Residue replacements in a minibinder modelled against DNA polymerase III subunit delta

The starting design, an 84-residue minibinder, lay with two helices against its target, a Bacillales sequence annotated as DNA polymerase III subunit delta (possibly one domain of it). All structures and binding outcomes here were predicted from modelled complexes, not measured.

Target: MEKLTLEVAEKIVKGAQAEAQKLSVQMVISVVDEGGHLIATHRMDDAWLASIDIAQNKAWTSVALKMPTSNLEEATVPKAELFGLNTTNQGKLVVFGGGIPLERNGRVIGAIGVSGSTVPHDVQVAEAGVKAFEKNITRNGITNKEPRRVHVLALFN

Starting design: DELSPSAKKILINLLEQIEKDLKEGENVDQYLDVARNIARILLARRKDPNSEAAKVLRRILDAIDSGNFTAEVAAEYAEGIRGV

Predicted structure:
Amino acid sequence: MEKLTLEVAEKIVKGAQAEAQKLSVQMVISVVDEGGHLIATHRMDDAWLASIDIAQNKAWTSVALKMPTSNLEEATVPKAELFGLNTTNQGKLVVFGGGIPLERNGRVIGAIGVSGSTVPHDVQVAEAGVKAFEKNITRNGITNKEPRRVHVLALFN
Amino acid sequence: DELSPSAKKILINLLEQIEKDLKEGENVDQYLDVARNIARILLARRKDPNSEAAKVLRRILDAIDSGNFTAEVAAEYAEGIRGV
Repeated sequence: MEKLTLEVAEKIVKGAQAEAQKLSVQMVISVVDEGGHLIATHRMDDAWLASIDIAQNKAWTSVALKMPTSNLEEATVPKAELFGLNTTNQGKLVVFGGGIPLERNGRVIGAIGVSGSTVPHDVQVAEAGVKAFEKNITRNGITNKEPRRVHVLALFN
Repeated sequence: DELSPSAKKILINLLEQIEKDLKEGENVDQYLDVARNIARILLARRKDPNSEAAKVLRRILDAIDSGNFTAEVAAEYAEGIRGV
């Protein structure tokens, strides 16, 4: 399995940061590898201190569960079967949007996590990072078909 | 007393990640911790402790706690969750 490199992670962060700048929001943007180990985390100036930990944990959660963290919201509301999941694993599981897995050749090889604004902004910035990732693997690979994120979402339907 | 589709999907995906990582010789301890916590929460919320869902969840917990959680066991229990 091809590993997510620092060079690619830096391009992912740059793509996400550019989107955050367009939205005029200050984000922490984190990228982890397939084992959930941190590769890069960038805090834009004045991004919330709490977002440092949250962005990393969103990325970790997304790799651990092979799904966007937004997919956990429905199962973890009050009275849903996994309400309280976010209190386990020493609070590492983030159950709201902003974490998205990064896929290559049908495998999750890492994830991006973004925190610093509203959940929709966090997701939008994370999606821009995914697009930057996909441009890098498409240019270096043979395929330029649909983003692998679409396939991950279909698996999680 | 069936597991919801979303709860099944989350646990199945995690078990399949564990299976894949075990086949590749990767460390799965953090994923096993997450799986244990999911299974405990789901089990605690069963209305019938003898339901098929409760039985599969208990077997998952026993396998994790025994330290003998192999790729074959992960695949077996992912299939077991699909059936409940």

From binder helix 1, I10 and L14 rested on a nonpolar patch formed by target L65, M67, L72 and L82. From helix 2, V34 reached target W60 and L93, while I38, I41 and L42 covered target L82 and L85. At one end of the interface, binder S4 and R46 held target E81; at the other, binder E24 paired with target R107. The starting design served as the first lead, and each mutant was built from the current lead and compared with it.

(1) S6Y replaced a helix 1 serine that only grazed target A75. Grafting it onto the current lead loosened the predicted grip, and it was dropped. The tyrosine reached target N71, but binder I10 lost target L82 and binder L14 lost target L65. The bulky ring may have shifted the helix off the nonpolar patch.

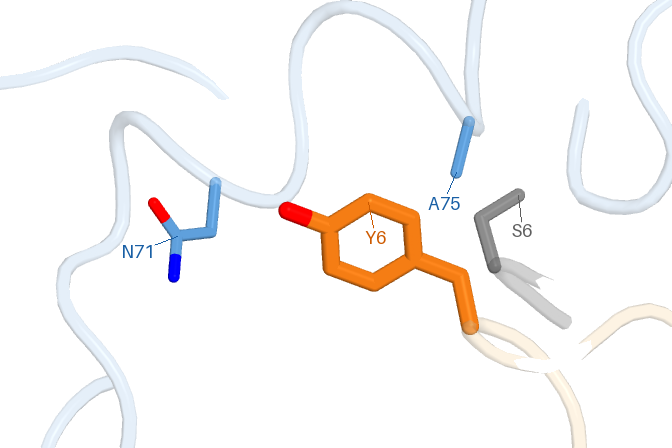
S6Y near target N71 and A75, with the old side chain gray, the new one orange and target residues blue. Throughout, dashed lines are the polar contacts of just the one model drawn; only those that persist from model to model count as bonds in the text.

(2) N13H/L14Y changed neighbors in helix 1, where N13 touched target M67 and F156 and L14 touched target L65. With the current lead as the baseline, the pair lowered predicted affinity and was discarded. The mutant could not be placed reliably on the target. Two rings may have crowded this surface, although neither could be blamed alone.

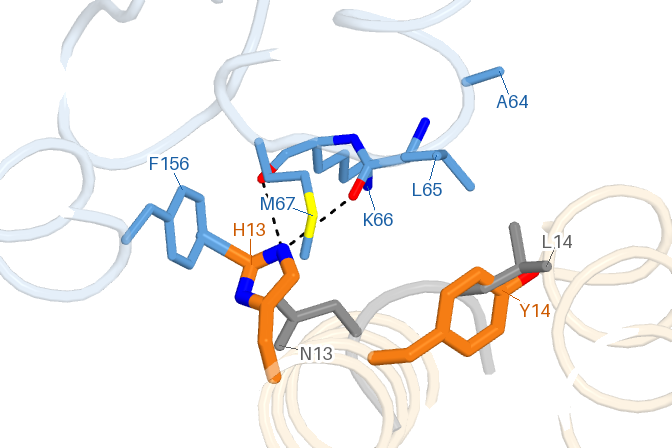
N13H/L14Y with target A64, L65, K66, M67 and F156.

(3) V34S replaced the helix 2 valine that contacted target W60, N89 and L93. Following this replacement, the target was predicted to be bound about as well as by the current lead, which stayed in place. The serine hydrogen-bonded to the backbone of target A64, and binder N13 and D21 gained polar links to target K66. These perhaps offset the lost nonpolar contact.

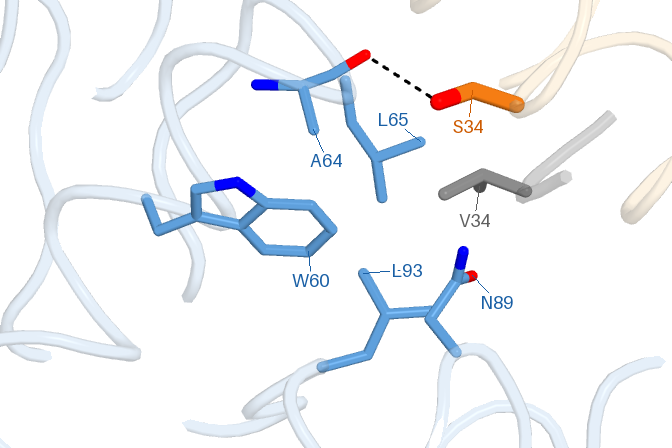
V34S with target W60, A64, L65, N89 and L93.

(4) Q17N shortened a helix 1 side chain that lay against target K66. Grafting it onto the current lead improved the modelled grip, and this mutant became the lead. The asparagine still touched target K66, which also gained a salt bridge with binder D21 and contact with binder Y31. Binder V34 moved from target W60 and L93 to L65, which binder I10 left. The shorter amide plausibly let neighboring residues settle around the lysine.

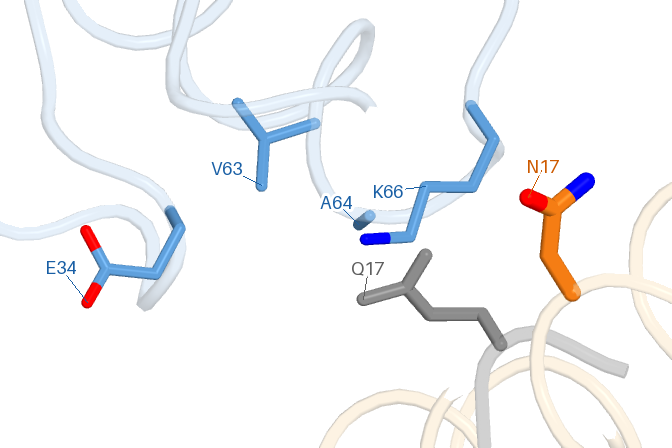
Q17N with target E34, V63, A64 and K66.

(5) E2V/K20V altered binder E2, in the opening loop and just within reach of target E81, and K20, in helix 1 and now only brushing target G106 and R107. Against the current lead, the pair kept predicted affinity near baseline and was not retained. V2 remained marginal and V20 had no lasting contact. Removing charges that matched those of nearby target residues brought no evident gain, probably because both positions were peripheral.

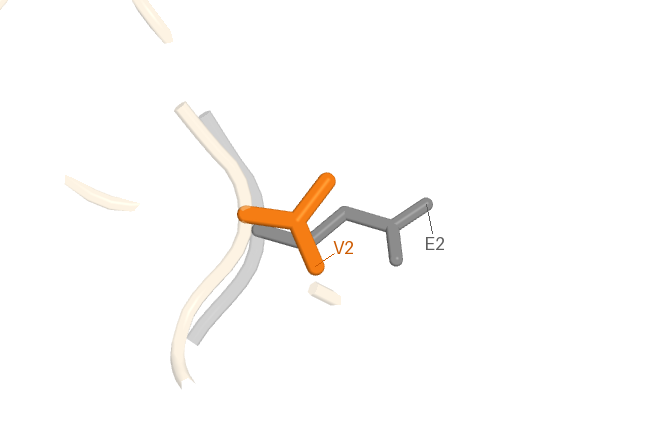
E2V, with no target residue close enough to be drawn.

(6) E24M replaced the helix 1 glutamate that lay against target R107. The target was then predicted to be bound about as well as before, so the lead was unchanged. Methionine touched the same arginine. The glutamate had formed no salt bridge in the current lead, which may explain why its charge was dispensable.

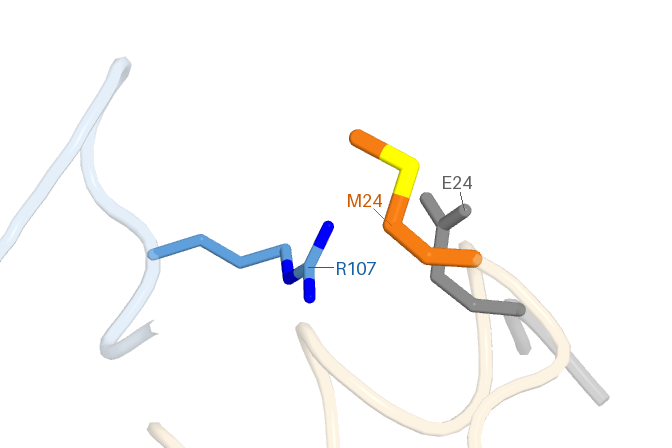
E24M beside target R107.

(7) E24D/E26L changed that same glutamate, together with binder E26, a loop residue that skimmed target R107. Grafting the pair onto the current lead tightened the predicted grip, and both replacements were carried forward. D24 formed a salt bridge with the arginine, while L26 remained at its fringe. The shorter acid may have presented its charge better, but its effect was not separated from that of the leucine.

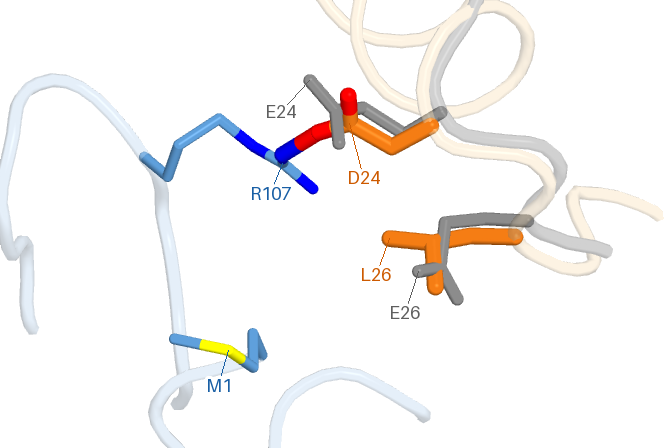
E24D/E26L with target M1 and R107.

(8) Q30E/Y31F changed adjacent residues of helix 2. Q30 hydrogen-bonded to target W60 and the G35 backbone; Y31 touched target V63, A64 and K66 and hydrogen-bonded to K66 and the E34 backbone. Relative to the current lead, the pair raised predicted affinity and was adopted. E30 rested against target W60, and F31 against target G35, A64 and K66. Binder K20, L26 and V34 gained contact with target R107, E34 and W60, respectively. Closer nonpolar fit may have outweighed the lost hydrogen bonds, though the credit could not be divided.

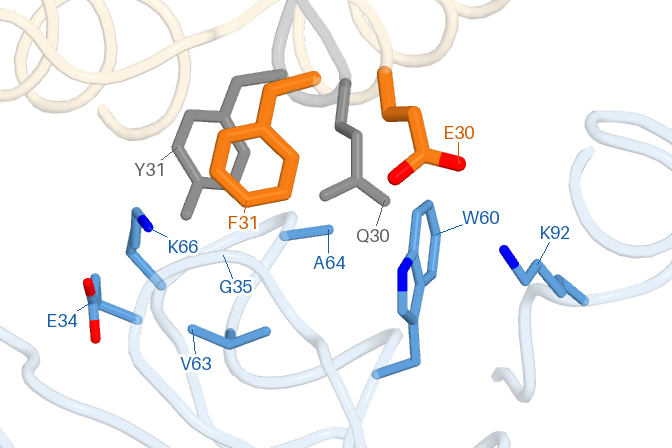
Q30E/Y31F with target E34, G35, W60, V63, A64, K66 and K92.

(9) L3M/A7Q replaced binder L3, a loop residue that scarcely reached target E81, and A7, in helix 1 and directly against it. Following these replacements, the target was predicted to be bound far worse, and the mutant was set aside. M3 made no persistent contact. Q7 hydrogen-bonded to target E81, but binder S4 lost its backbone and side-chain bonds to that residue. The longer side chain at position 7 may have displaced the serine.

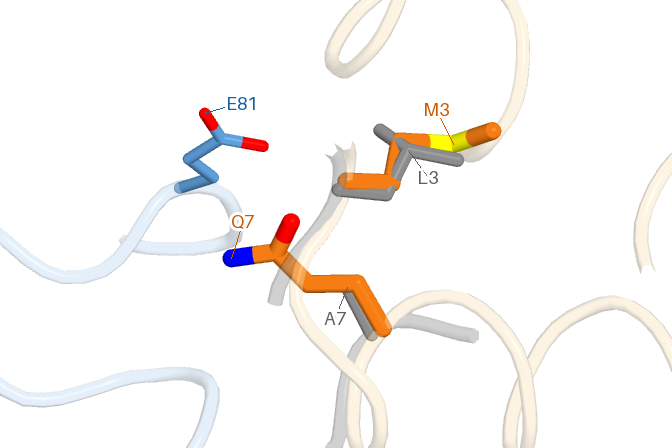
L3M/A7Q beside target E81.

(10) L3I/K20E changed the same loop leucine and reversed the charge of binder K20, which lay against target R107. Grafting the pair onto the current lead left the computed grip essentially unchanged, and it was not kept. I3 stayed marginal. E20 formed salt bridges with target K66 and R107, while binder D21 lost its own to both. One acid appeared simply to have taken over from another.

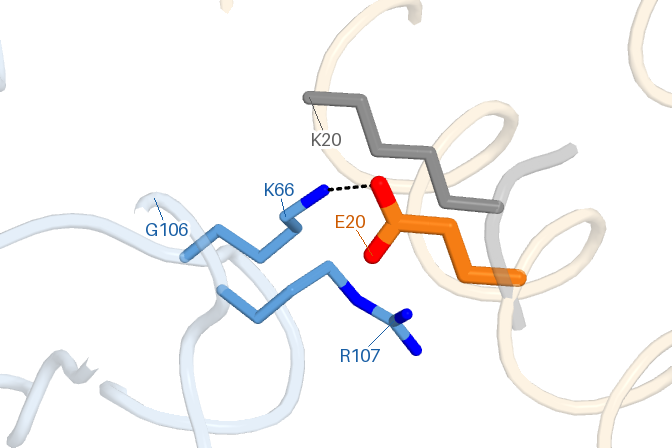
K20E with target K66, G106 and R107.

(11) N17T/N37D replaced binder N17, against target K66, and N37, which touched target T88 and hydrogen-bonded to N89 from helix 2. With the current lead as the baseline, predicted affinity fell sharply, and the pair was rejected. D37 kept the asparagine's contacts. T17 moved to target A64, bonding to its backbone, and binder N13 and D21 lost their polar links to target K66. The branched threonine may have disturbed this arrangement, or the new charge at position 37 may have been costly to bury.

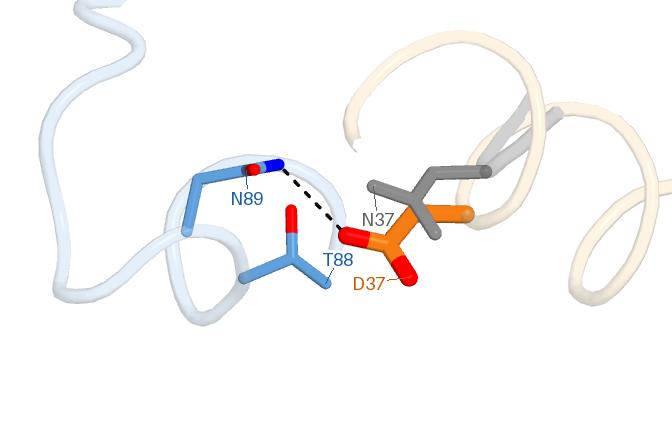
N37D with target T88 and N89.

(12) I41V/R45H changed two helix 2 residues: I41 covered target L82 and L85, and R45 hydrogen-bonded to the backbone of target A80, E81 and F83. The target was predicted to be bound worse than by the current lead, which was retained. V41 kept both leucine contacts, but H45 bonded only to the E81 backbone. Binder L14 and I38 also lost target L65 and L82, respectively. Histidine probably lacked the reach to span the loop, and the smaller valine may have contributed.

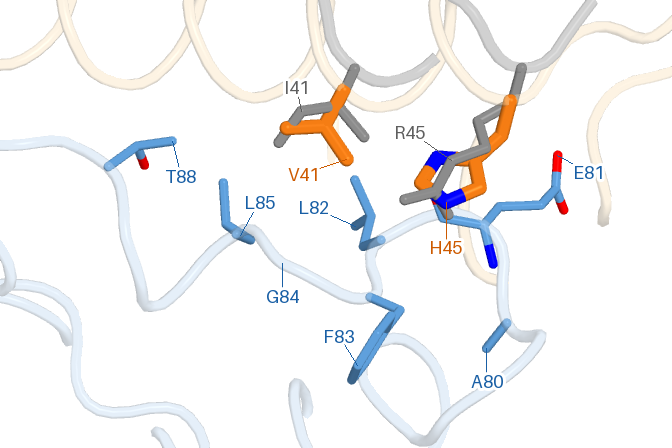
I41V/R45H with target A80, E81, L82, F83, G84, L85 and T88.

(13) S4H/R45Q replaced the loop serine that held target E81 through backbone and side chain, along with the same arginine. Grafting the pair onto the current lead weakened the predicted grip, and it was dropped. H4 kept only the backbone bond, and Q45 touched target E81 without bonding to the loop. As in mutant 12, the result suggested a need for arginine's long, multiple-donor side chain, although neither mutant isolated it.

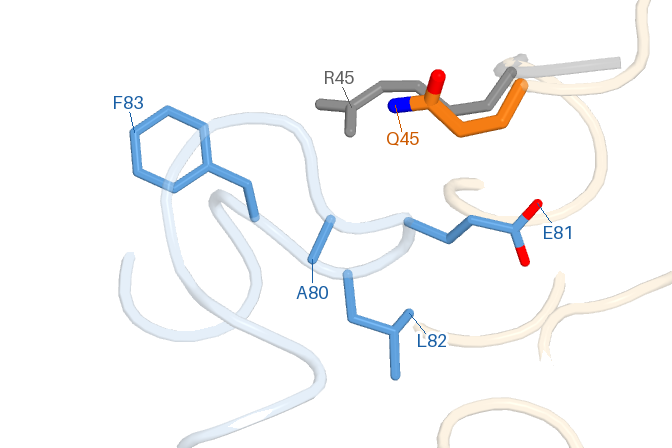
R45Q with target A80, E81, L82 and F83.

(14) A7H/N17D changed the helix 1 residues lying against target E81 and K66, respectively. Compared with the current lead, the pair greatly lowered predicted affinity and was discarded. D17 still touched the lysine but formed no salt bridge. H7 contacted target A75, E81 and L82, bonding to the A75 backbone, while binder S4 again lost its hold on E81 and binder N13 lost its bond to the target K66 backbone. The parallel with mutant 9 pointed to crowding at position 7, without clearing the aspartate.

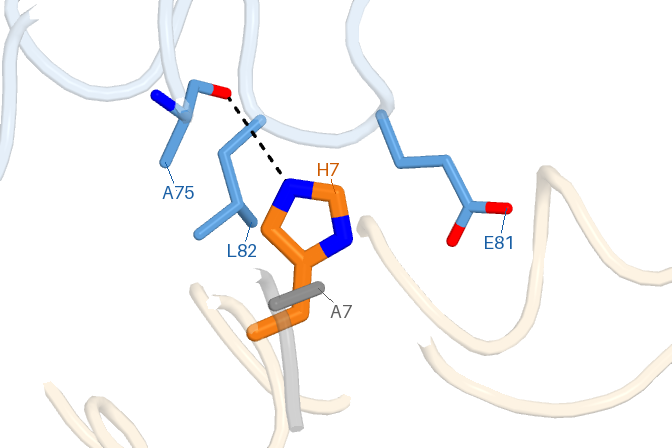
A7H with target A75, E81 and L82.

(15) F31Y/N37F restored the tyrosine where binder F31 touched target G35, A64 and K66, and put a ring where binder N37 met target T88 and N89. Following these replacements, the target was predicted to be bound much worse, and the lead stood. No dependable binding arrangement emerged. Because earlier leads had accommodated Y31, the bulky F37, unable to hydrogen-bond to target N89, seemed the likelier cause.

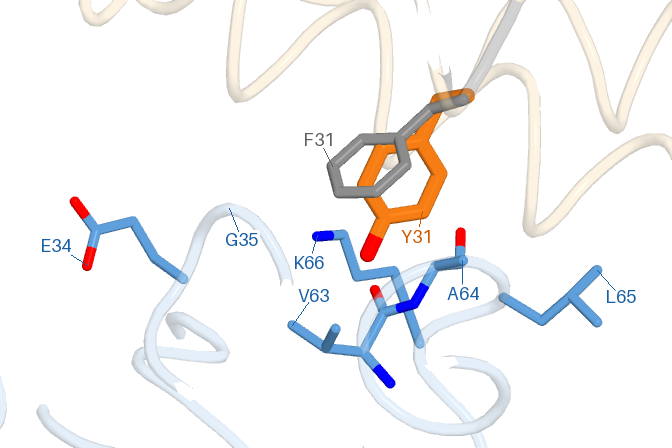
F31Y, with the mutant laid onto the earlier design's pose, near target E34, G35, V63, A64, L65 and K66.

(16) D21W replaced the helix 1 aspartate that formed salt bridges with target K66 and R107. Grafting it onto the current lead loosened the modelled grip, and it was not kept. The tryptophan lay against target E34, G35 and H37 and bonded to the E34 backbone. These contacts apparently did not repay the lost charge pairing, which, unlike in mutant 10, no new acid took over.

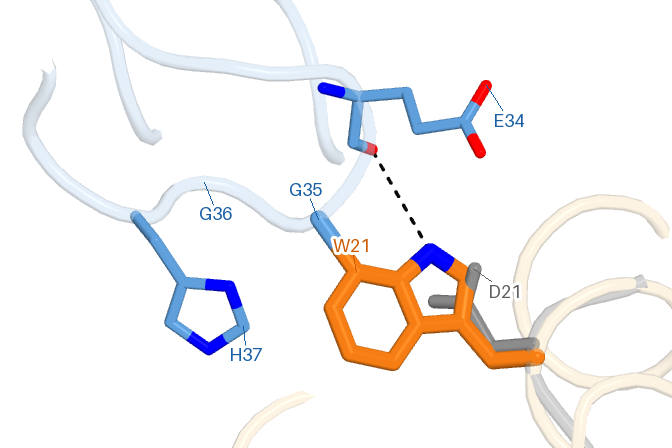
D21W, with the old binder laid onto the new pose, near target E34, G35, G36 and H37.

The best design overall was mutant 8, carrying Q17N/E24D/E26L/Q30E/Y31F. Its interface was modelled with confidence, and it was predicted to bind far better than the starting design.

Final design: DELSPSAKKILINLLENIEKDLKDGLNVDEFLDVARNIARILLARRKDPNSEAAKVLRRILDAIDSGNFTAEVAAEYAEGIRGV

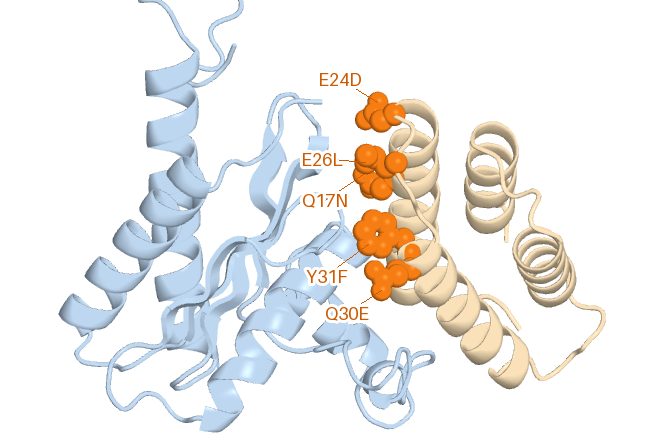
The whole final complex, with the target pale blue, the binder pale orange and side chains that differ from the start as orange spheres.

The predictions favored a binder with a nonpolar center and polar anchors on either side. Binder I10, L14, I38, I41 and L42 supplied aliphatic side chains to the patch around target L65, M67, L72, L82 and L85, while position 34 tolerated either valine or serine. Around target E81, the preferred set was serine at binder position 4, a small residue at 7 and arginine at 45, with R46 supplying a salt bridge. Around target K66 and R107, the models favored asparagine at binder position 17 and acids at 21 and 24, the latter introduced together with L26. The binder's E30/F31 pair suited the surface at target W60 and A64, and its asparagines at 13 and 37 provided hydrogen bonds. Binder positions 2, 3 and 20 accepted the replacements in mutants 5 and 10 without predicted gain.

The predictions argued against rings at binder positions 6 and 21. On the less certain evidence of paired replacements, they also disfavored added bulk at 7, 13, 14 and 37, threonine or aspartate at 17, and shorter side chains at 45. New contacts generally did not help when they displaced existing anchors.